# Reshaping a minibinder against a Burkholderiales response regulator

The target, a response regulator from Burkholderiales: MDIKLTRVLVVDDEPELRGLLQRYLQGQGLQVHVLPDTGGLEALLASAHFDVLVLDVMLPGEDGFAACRRLRAAGHRIPIVMLTARGDPGDRILGLDTGADDYLCKPFSPRELLARIQAQLRRQALLGSHPRPRAAGEPA

The starting minibinder, 69 residues long: PSLEEIVYRALSAEEDADGALRAYRRVRRRYGAKATLDALIEVLFPGHFAGDRRNFKILKEVLDRVEAE

Backbone model:
Amino acid sequence: MDIKLTRVLVVDDEPELRGLLQRYLQGQGLQVHVLPDTGGLEALLASAHFDVLVLDVMLPGEDGFAACRRLRAAGHRIPIVMLTARGDPGDRILGLDTGADDYLCKPFSPRELLARIQAQLRRQALLGSHPRPRAAGEPA
Amino acid sequence: PSLEEIVYRALSAEEDADGALRAYRRVRRRYGAKATLDALIEVLFPGHFAGDRRNFKILKEVLDRVEAE
């Protein structure tokens, strides 16, 4: 019987950070796919299963807030952890309106990101295979 | 000190990637392959260097060489 491997999709436009995130998270036993922007994001989500999306806010073209809103409007319920620039509480409030499930401010350690991914996986296990974001009016 | 600090200091004391790789291997021998690799990746994460791009490049090259093994 095969153990299900957790699959994480990371969208970040910095090649160095993308590479480091992939290396670290794979070293923790996760399967990691990376994208440099939101191009092809929905097609990839339709063609493969992912357990968590890690989505940078500061992306070329469509920013991460806009992408998160678009995914939620299209019915995607994948847990989303946003990577945000260091900012005031207003940035966090704007993020909550997008339907994201958690936020992590840069700079961060990869241990912090792993902990948030694991927290989302625990929520998913408690809620079954279809976790719903709190911003959609559901309890956490 | 944390293993990340041990790795940072040991590798940063070296003048080039060859020296840093030798230092990395000494740390790995003492602390284990997985723990040392995780520590090197942590050290390379954004926000842990105060603008020392030469040192970052050396340590990144060590990571690349280790992963190619």

The site on the target is largely helical. It offers a hydrophobic patch made of Leu17, Leu20, Leu21, Tyr24, Phe108 and Pro110, bordered by polar residues such as Glu16, Arg23, Gln28 and Arg111. The binder lays its third helix across the patch, while its fourth runs past target Glu16 and Arg23.

All structures and binding effects here are predictions, not measurements, and they may be mistaken. Each round makes a substitution in the parent, meaning the best design so far.

## Round 1: R25K

R25K appears to have no effect on predicted binding. Position 25 lies in the binder's second helix, and neither arginine nor lysine holds a steady contact with the target from there. A hydrogen bond appears elsewhere, between binder Glu42 and target Ser109, without evident benefit. The parent stays.

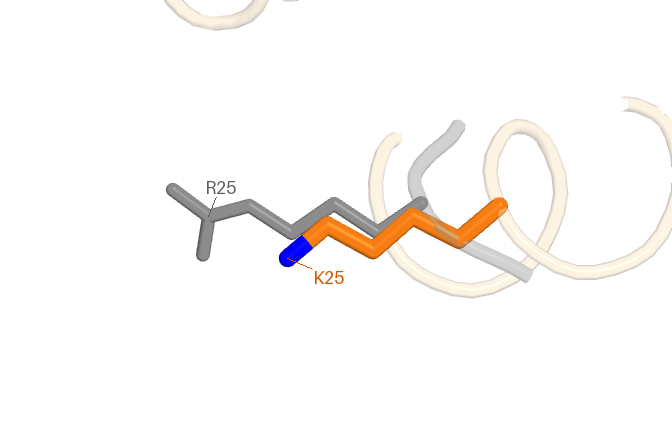
R25K, with no target residue near enough to draw; close-ups show the old side chain in gray, the new in orange and target residues in blue. The close-ups each come from a single predicted structure, whose polar contacts are dashed; only those that persist from model to model count as bonds in the text.

## Round 2: A35R

The A35R variant's predicted affinity is about the same as the parent's. Although position 35 belongs to the third helix, alanine makes no lasting contact with the target, and the much longer arginine finds no partner either. Ala35 is kept.

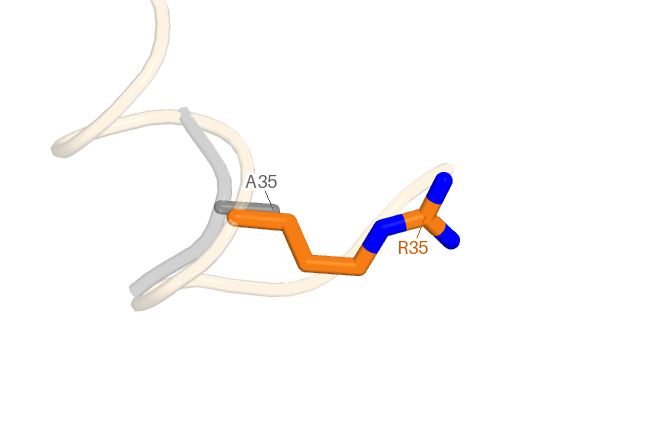
A35R, with no target residue close enough to show.

## Round 3: E42I

The modeled complex suggests that E42I greatly tightens binding. In the binder's third helix, Glu42 rested against target Pro110 alone, whereas isoleucine also reaches Tyr24 and Arg111. A branched hydrocarbon probably suits these ring surfaces better than a carboxylate, which is costly to strip of water. This variant becomes the parent.

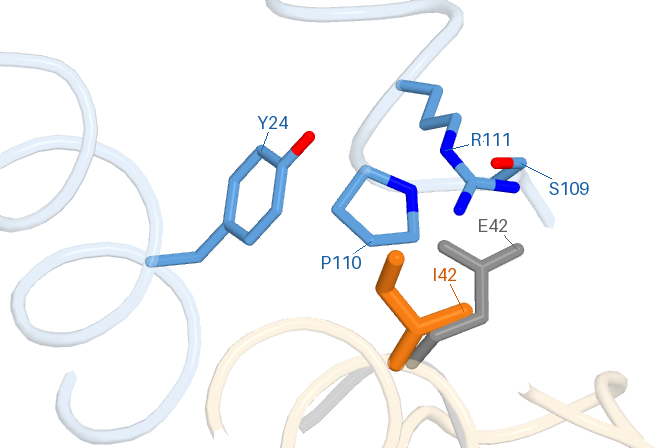
E42I beside target Tyr24, Ser109, Pro110 and Arg111.

## Round 4: F45P

F45P is expected to leave the binder holding the target far less tightly. Binder Phe45 sits at the heart of the patch, against target Leu17, Leu20, Leu21, Phe108 and Pro110. With proline, no reliable binding arrangement emerges. Proline removes the large ring and lacks the backbone NH that a helix needs, so both packing and helix shape may suffer. Phe45 stays.

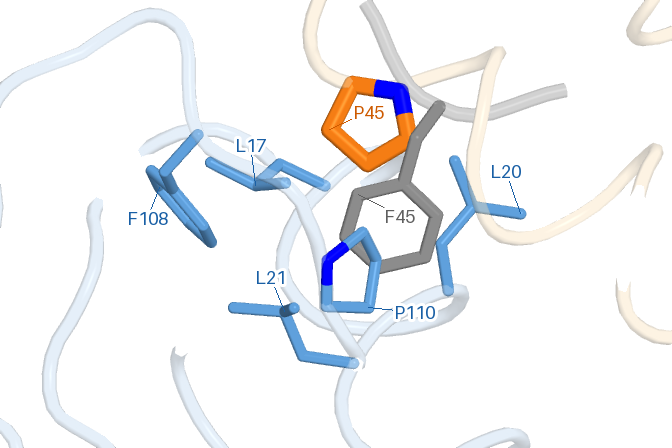
F45P among target Leu17, Leu20, Leu21, Phe108 and Pro110.

## Round 5: K34N

K34N appears to impair predicted binding severely. Lys34, early in the binder's third helix, hydrogen-bonds to the backbone of target Gly27, while asparagine makes no persistent contact. The shorter side chain presumably cannot span the gap, which suggests that this peripheral link is an important tether. The parent is unchanged.

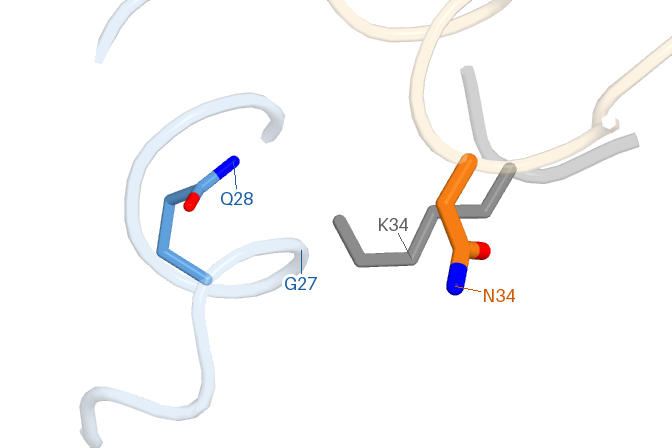
K34N near target Gly27 and Gln28.

## Round 6: F45R

The F45R variant's computed affinity is far lower than the parent's. The phenylalanine's packing in the target's hydrophobic patch gives way to a complex that cannot be placed with confidence. Arginine has bulk, but burying its charge among leucines is probably too costly. The substitution is dropped.

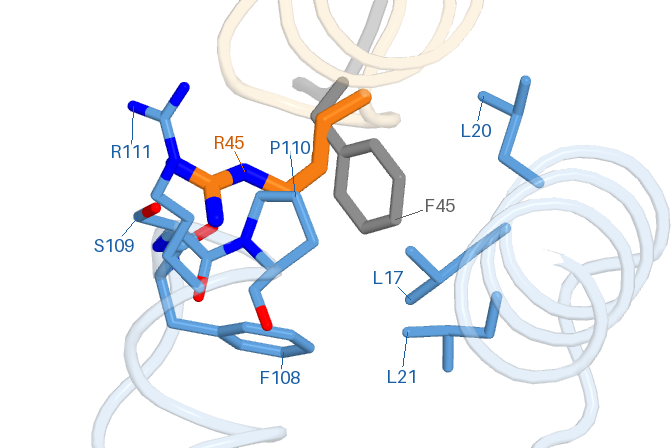
F45R laid onto the parent's pose, among target Leu17, Leu20, Leu21, Phe108 and Pro110.

## Round 7: E67L

The modeled complex suggests that E67L loosens binding. Glu67, in the binder's fourth helix, both lies against target Arg23 and forms a salt bridge with it. Leucine preserves the packing but cannot pair with the charge, so the salt bridge seems to be the valuable part. Glu67 remains.

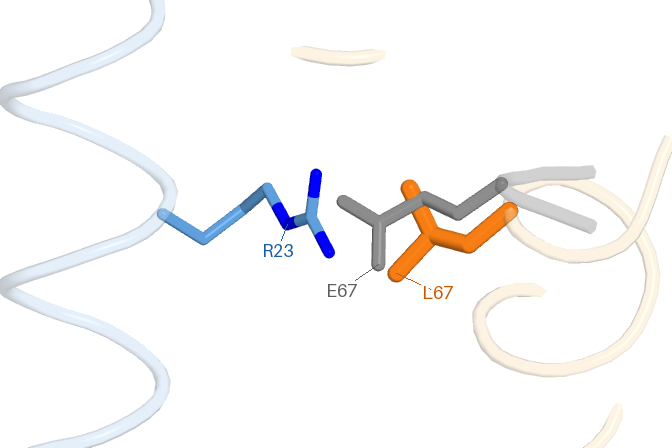
E67L next to target Arg23.

## Round 8: L63H

By prediction, L63H leaves the binder gripping the target much less tightly. Histidine still touches target Arg23, as Leu63 did from the fourth helix, but binder Asp64 loses its salt bridge to that arginine and Glu67 no longer packs against it. The more polar, rigid ring may disturb how Arg23 sits among these partners. Leu63 is retained.

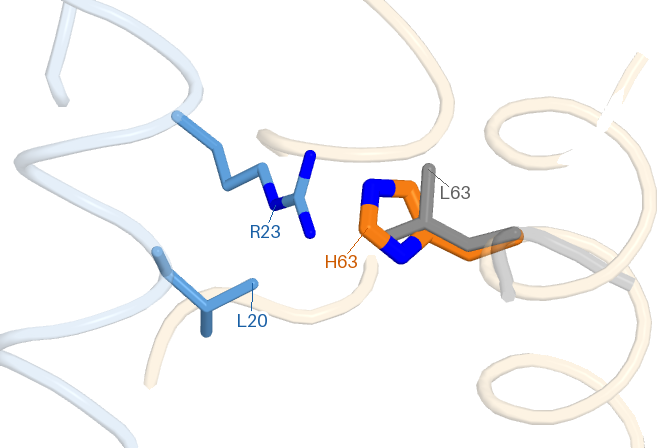
L63H with target Leu20 and Arg23.

## Round 9: K60L

K60L appears to improve predicted binding. Lys60, in the binder's fourth helix, placed a positive charge close to the positive target Arg23. Leucine only grazes that residue, so the gain more likely comes from relieving repulsion than from new packing. The variant is the new parent.

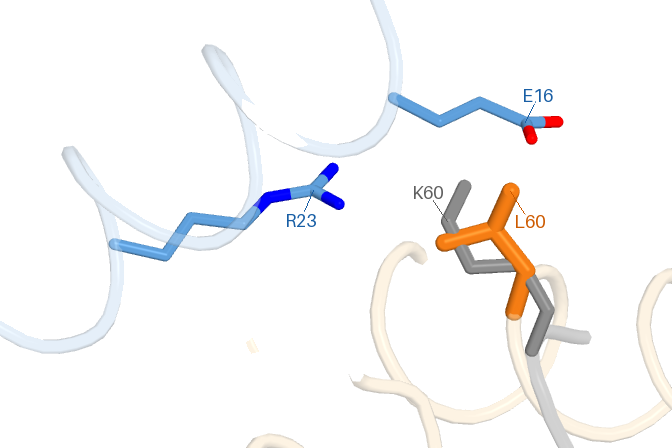
K60L with target Glu16 and Arg23.

## Round 10: I41F

The I41F variant's predicted affinity is lower than the parent's. Ile41, in the third helix, lies against target Arg23 and Tyr24, and phenylalanine adds Leu20. However, binder Glu4 loses its salt bridge to target Arg111, and binder Lys34 its hydrogen bonds to target Gly27 and Gln28. The larger ring may shift the binder enough to break these outlying links. Ile41 stays.

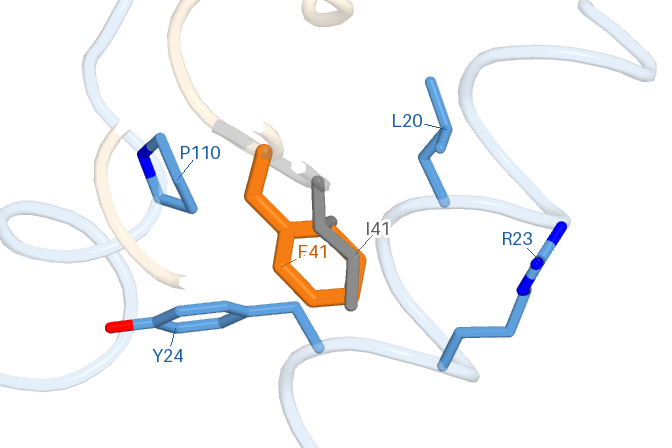
I41F against target Leu20, Arg23, Tyr24 and Pro110.

## Round 11: H48Y

The modeled complex suggests that H48Y tightens binding. His48, late in the third helix, only brushed target Phe108 and Ser109, whereas tyrosine settles against Glu16 and Leu17. Neighboring binder Phe49 also gains contact with target Leu17, Lys106 and Pro107.

In exchange, binder Lys34 and Asp38 lose their hydrogen bonds to target Gln28, and Asp38 leaves target Tyr24. The new aromatic packing apparently outweighs those losses, and the substitution is carried forward.

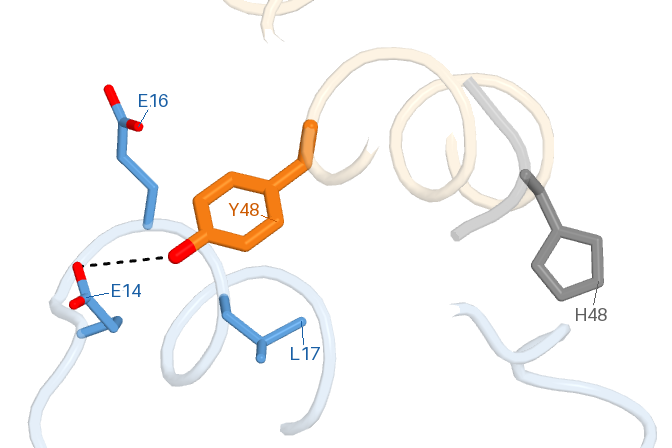
H48Y, with the old binder laid onto the new pose, beside target Glu14, Glu16 and Leu17.

## Round 12: F45V

F45V is predicted to leave the binder attached about as tightly as before. Valine gives up target Leu17 but keeps Leu20, Leu21, Phe108 and Pro110. Meanwhile binder Tyr48 reaches target Glu14, and binder Leu60 meets target Glu16, perhaps making up for the smaller side chain. An aromatic ring thus seems optional here, but with no clear gain the parent keeps Phe45.

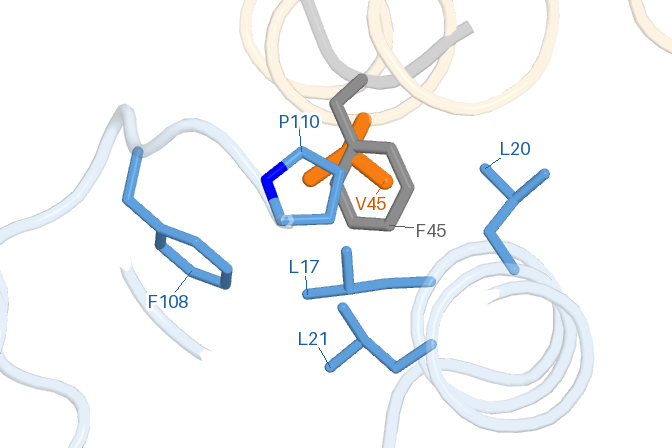
F45V among target Leu17, Leu20, Leu21, Phe108 and Pro110.

## Round 13: F45L

F45L appears to weaken predicted binding. Leucine keeps target Leu17, Phe108 and Pro110 but loses Leu20 and Leu21. New contacts from binder Asp38 to target Gln28 and binder Tyr48 to target Glu14 do not compensate. Since the smaller valine is tolerated, size alone is no explanation; contact with Leu20 and Leu21, which phenylalanine and valine share, may be what counts. Phe45 stays.

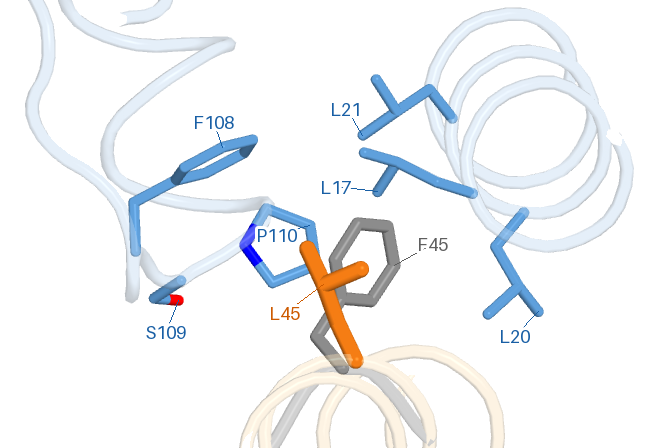
F45L with target Leu17, Leu20, Leu21, Phe108 and Pro110.

## Round 14: D64Y

The D64Y variant's computed affinity roughly matches the parent's. In the fourth helix, Asp64 forms a salt bridge with target Arg23, and tyrosine packs against that residue instead. Aromatic rings can associate favorably with arginine, so one interaction plausibly stands in for the other. Asp64 is kept.

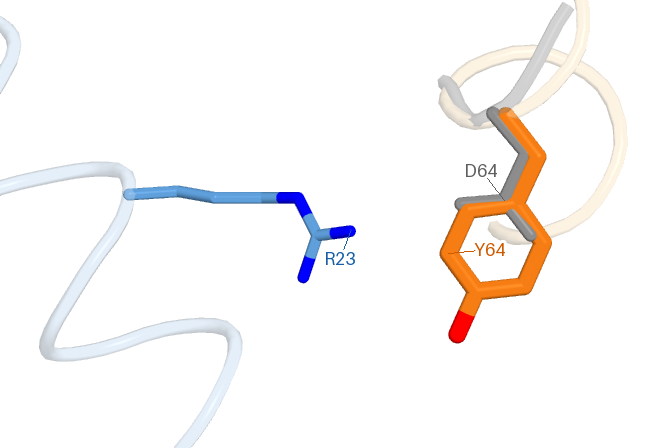
D64Y beside target Arg23.

## Round 15: L63D

The modeled complex suggests that L63D loosens binding drastically. An acid near target Arg23 might sound attractive, yet replacing the leucine that rests on it leaves no trustworthy arrangement of the complex. Together with L63H, this implies that position 63 needs a nonpolar surface, perhaps for the hydrocarbon stem of the arginine. The parent stands.

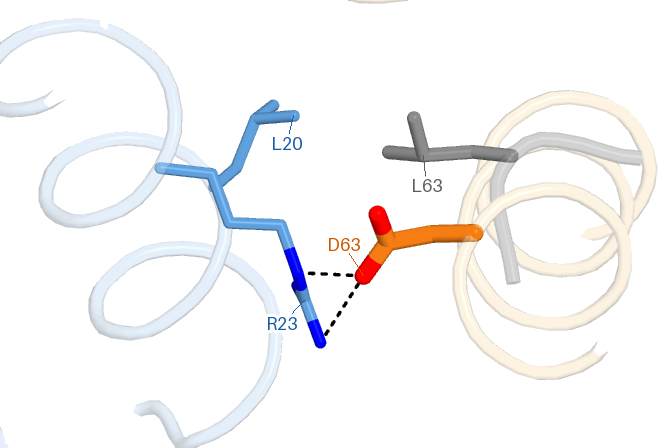
L63D near target Leu20 and Arg23.

## Round 16: Y48K

Y48K is expected to leave the binder holding the target less tightly. Tyr48 lay against target Glu16 and Leu17, but lysine finds no stable contact, even with the acidic Glu16. Binder Phe49 also loses target Leu17, Lys106 and Pro107, while binder Asp38 regains target Tyr24 and Gln28. This largely reverses the H48Y exchange, suggesting that tyrosine helps seat its neighbor. Tyr48 remains.

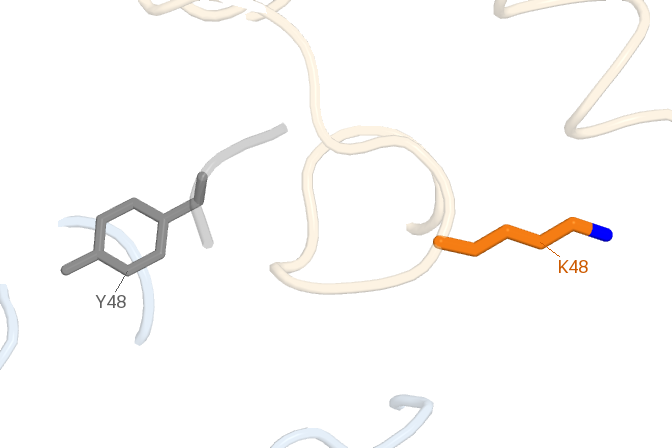
Y48K, with the old binder laid onto the new pose and no target residue near enough to draw.

## Round 17: F49L

F49L appears to impair predicted binding. From the third helix, Phe49 covers target Leu17, Lys106, Pro107 and Phe108, while leucine makes no steady contact. Binder Tyr48 comes away from target Glu16 and Leu17 as well. Binder Lys34 and Asp38 recover their bonds to target Gln28, and Asp38 its packing on Tyr24, but that is not enough. The two aromatic residues seem to depend on each other, and Phe49 stays.

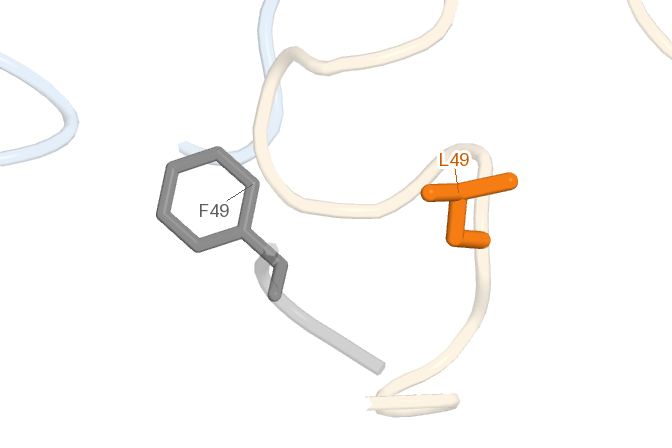
F49L, with the old binder laid onto the new pose and no target residue close enough to show.

## The resulting design

The best design overall carries E42I/H48Y/K60L: PSLEEIVYRALSAEEDADGALRAYRRVRRRYGAKATLDALIIVLFPGYFAGDRRNFKILLEVLDRVEAE

It is predicted to bind far better than the starting design, and its interface is modeled with confidence. Binder Arg53 and Lys57 form salt bridges with target Glu16, and binder Glu4 with target Arg111, though none of these positions was varied.

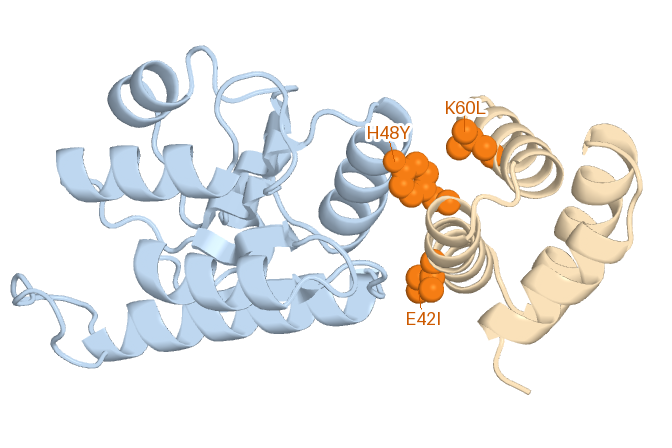
The whole final complex, with the target in pale blue, the binder in pale orange and the side chains that differ from the start as orange spheres.

## What this target wants

The predictions favor a hydrophobic face on the binder's third helix. Position 45 needs a nonpolar side chain that reaches target Leu20 and Leu21: phenylalanine or valine serves, leucine less well, and proline and arginine are best avoided. Isoleucine is preferred to glutamate at 42 and to the bulkier phenylalanine at 41. Tyr48 and Phe49 work as an aromatic pair around target Leu17, and seem worth more than the hydrogen bonds to target Gln28 that they displace.

Around target Arg23, the models favor leucine over polar residues at binder position 63, glutamate at 67, aspartate or tyrosine at 64, and a neutral leucine over a repelling lysine at 60. At the edge of the site, binder Lys34 supplies the reach to the backbone of target Gly27 that asparagine lacks. The substitutions at binder positions 25 and 35, which make no steady contact with the target, offer no predicted gain.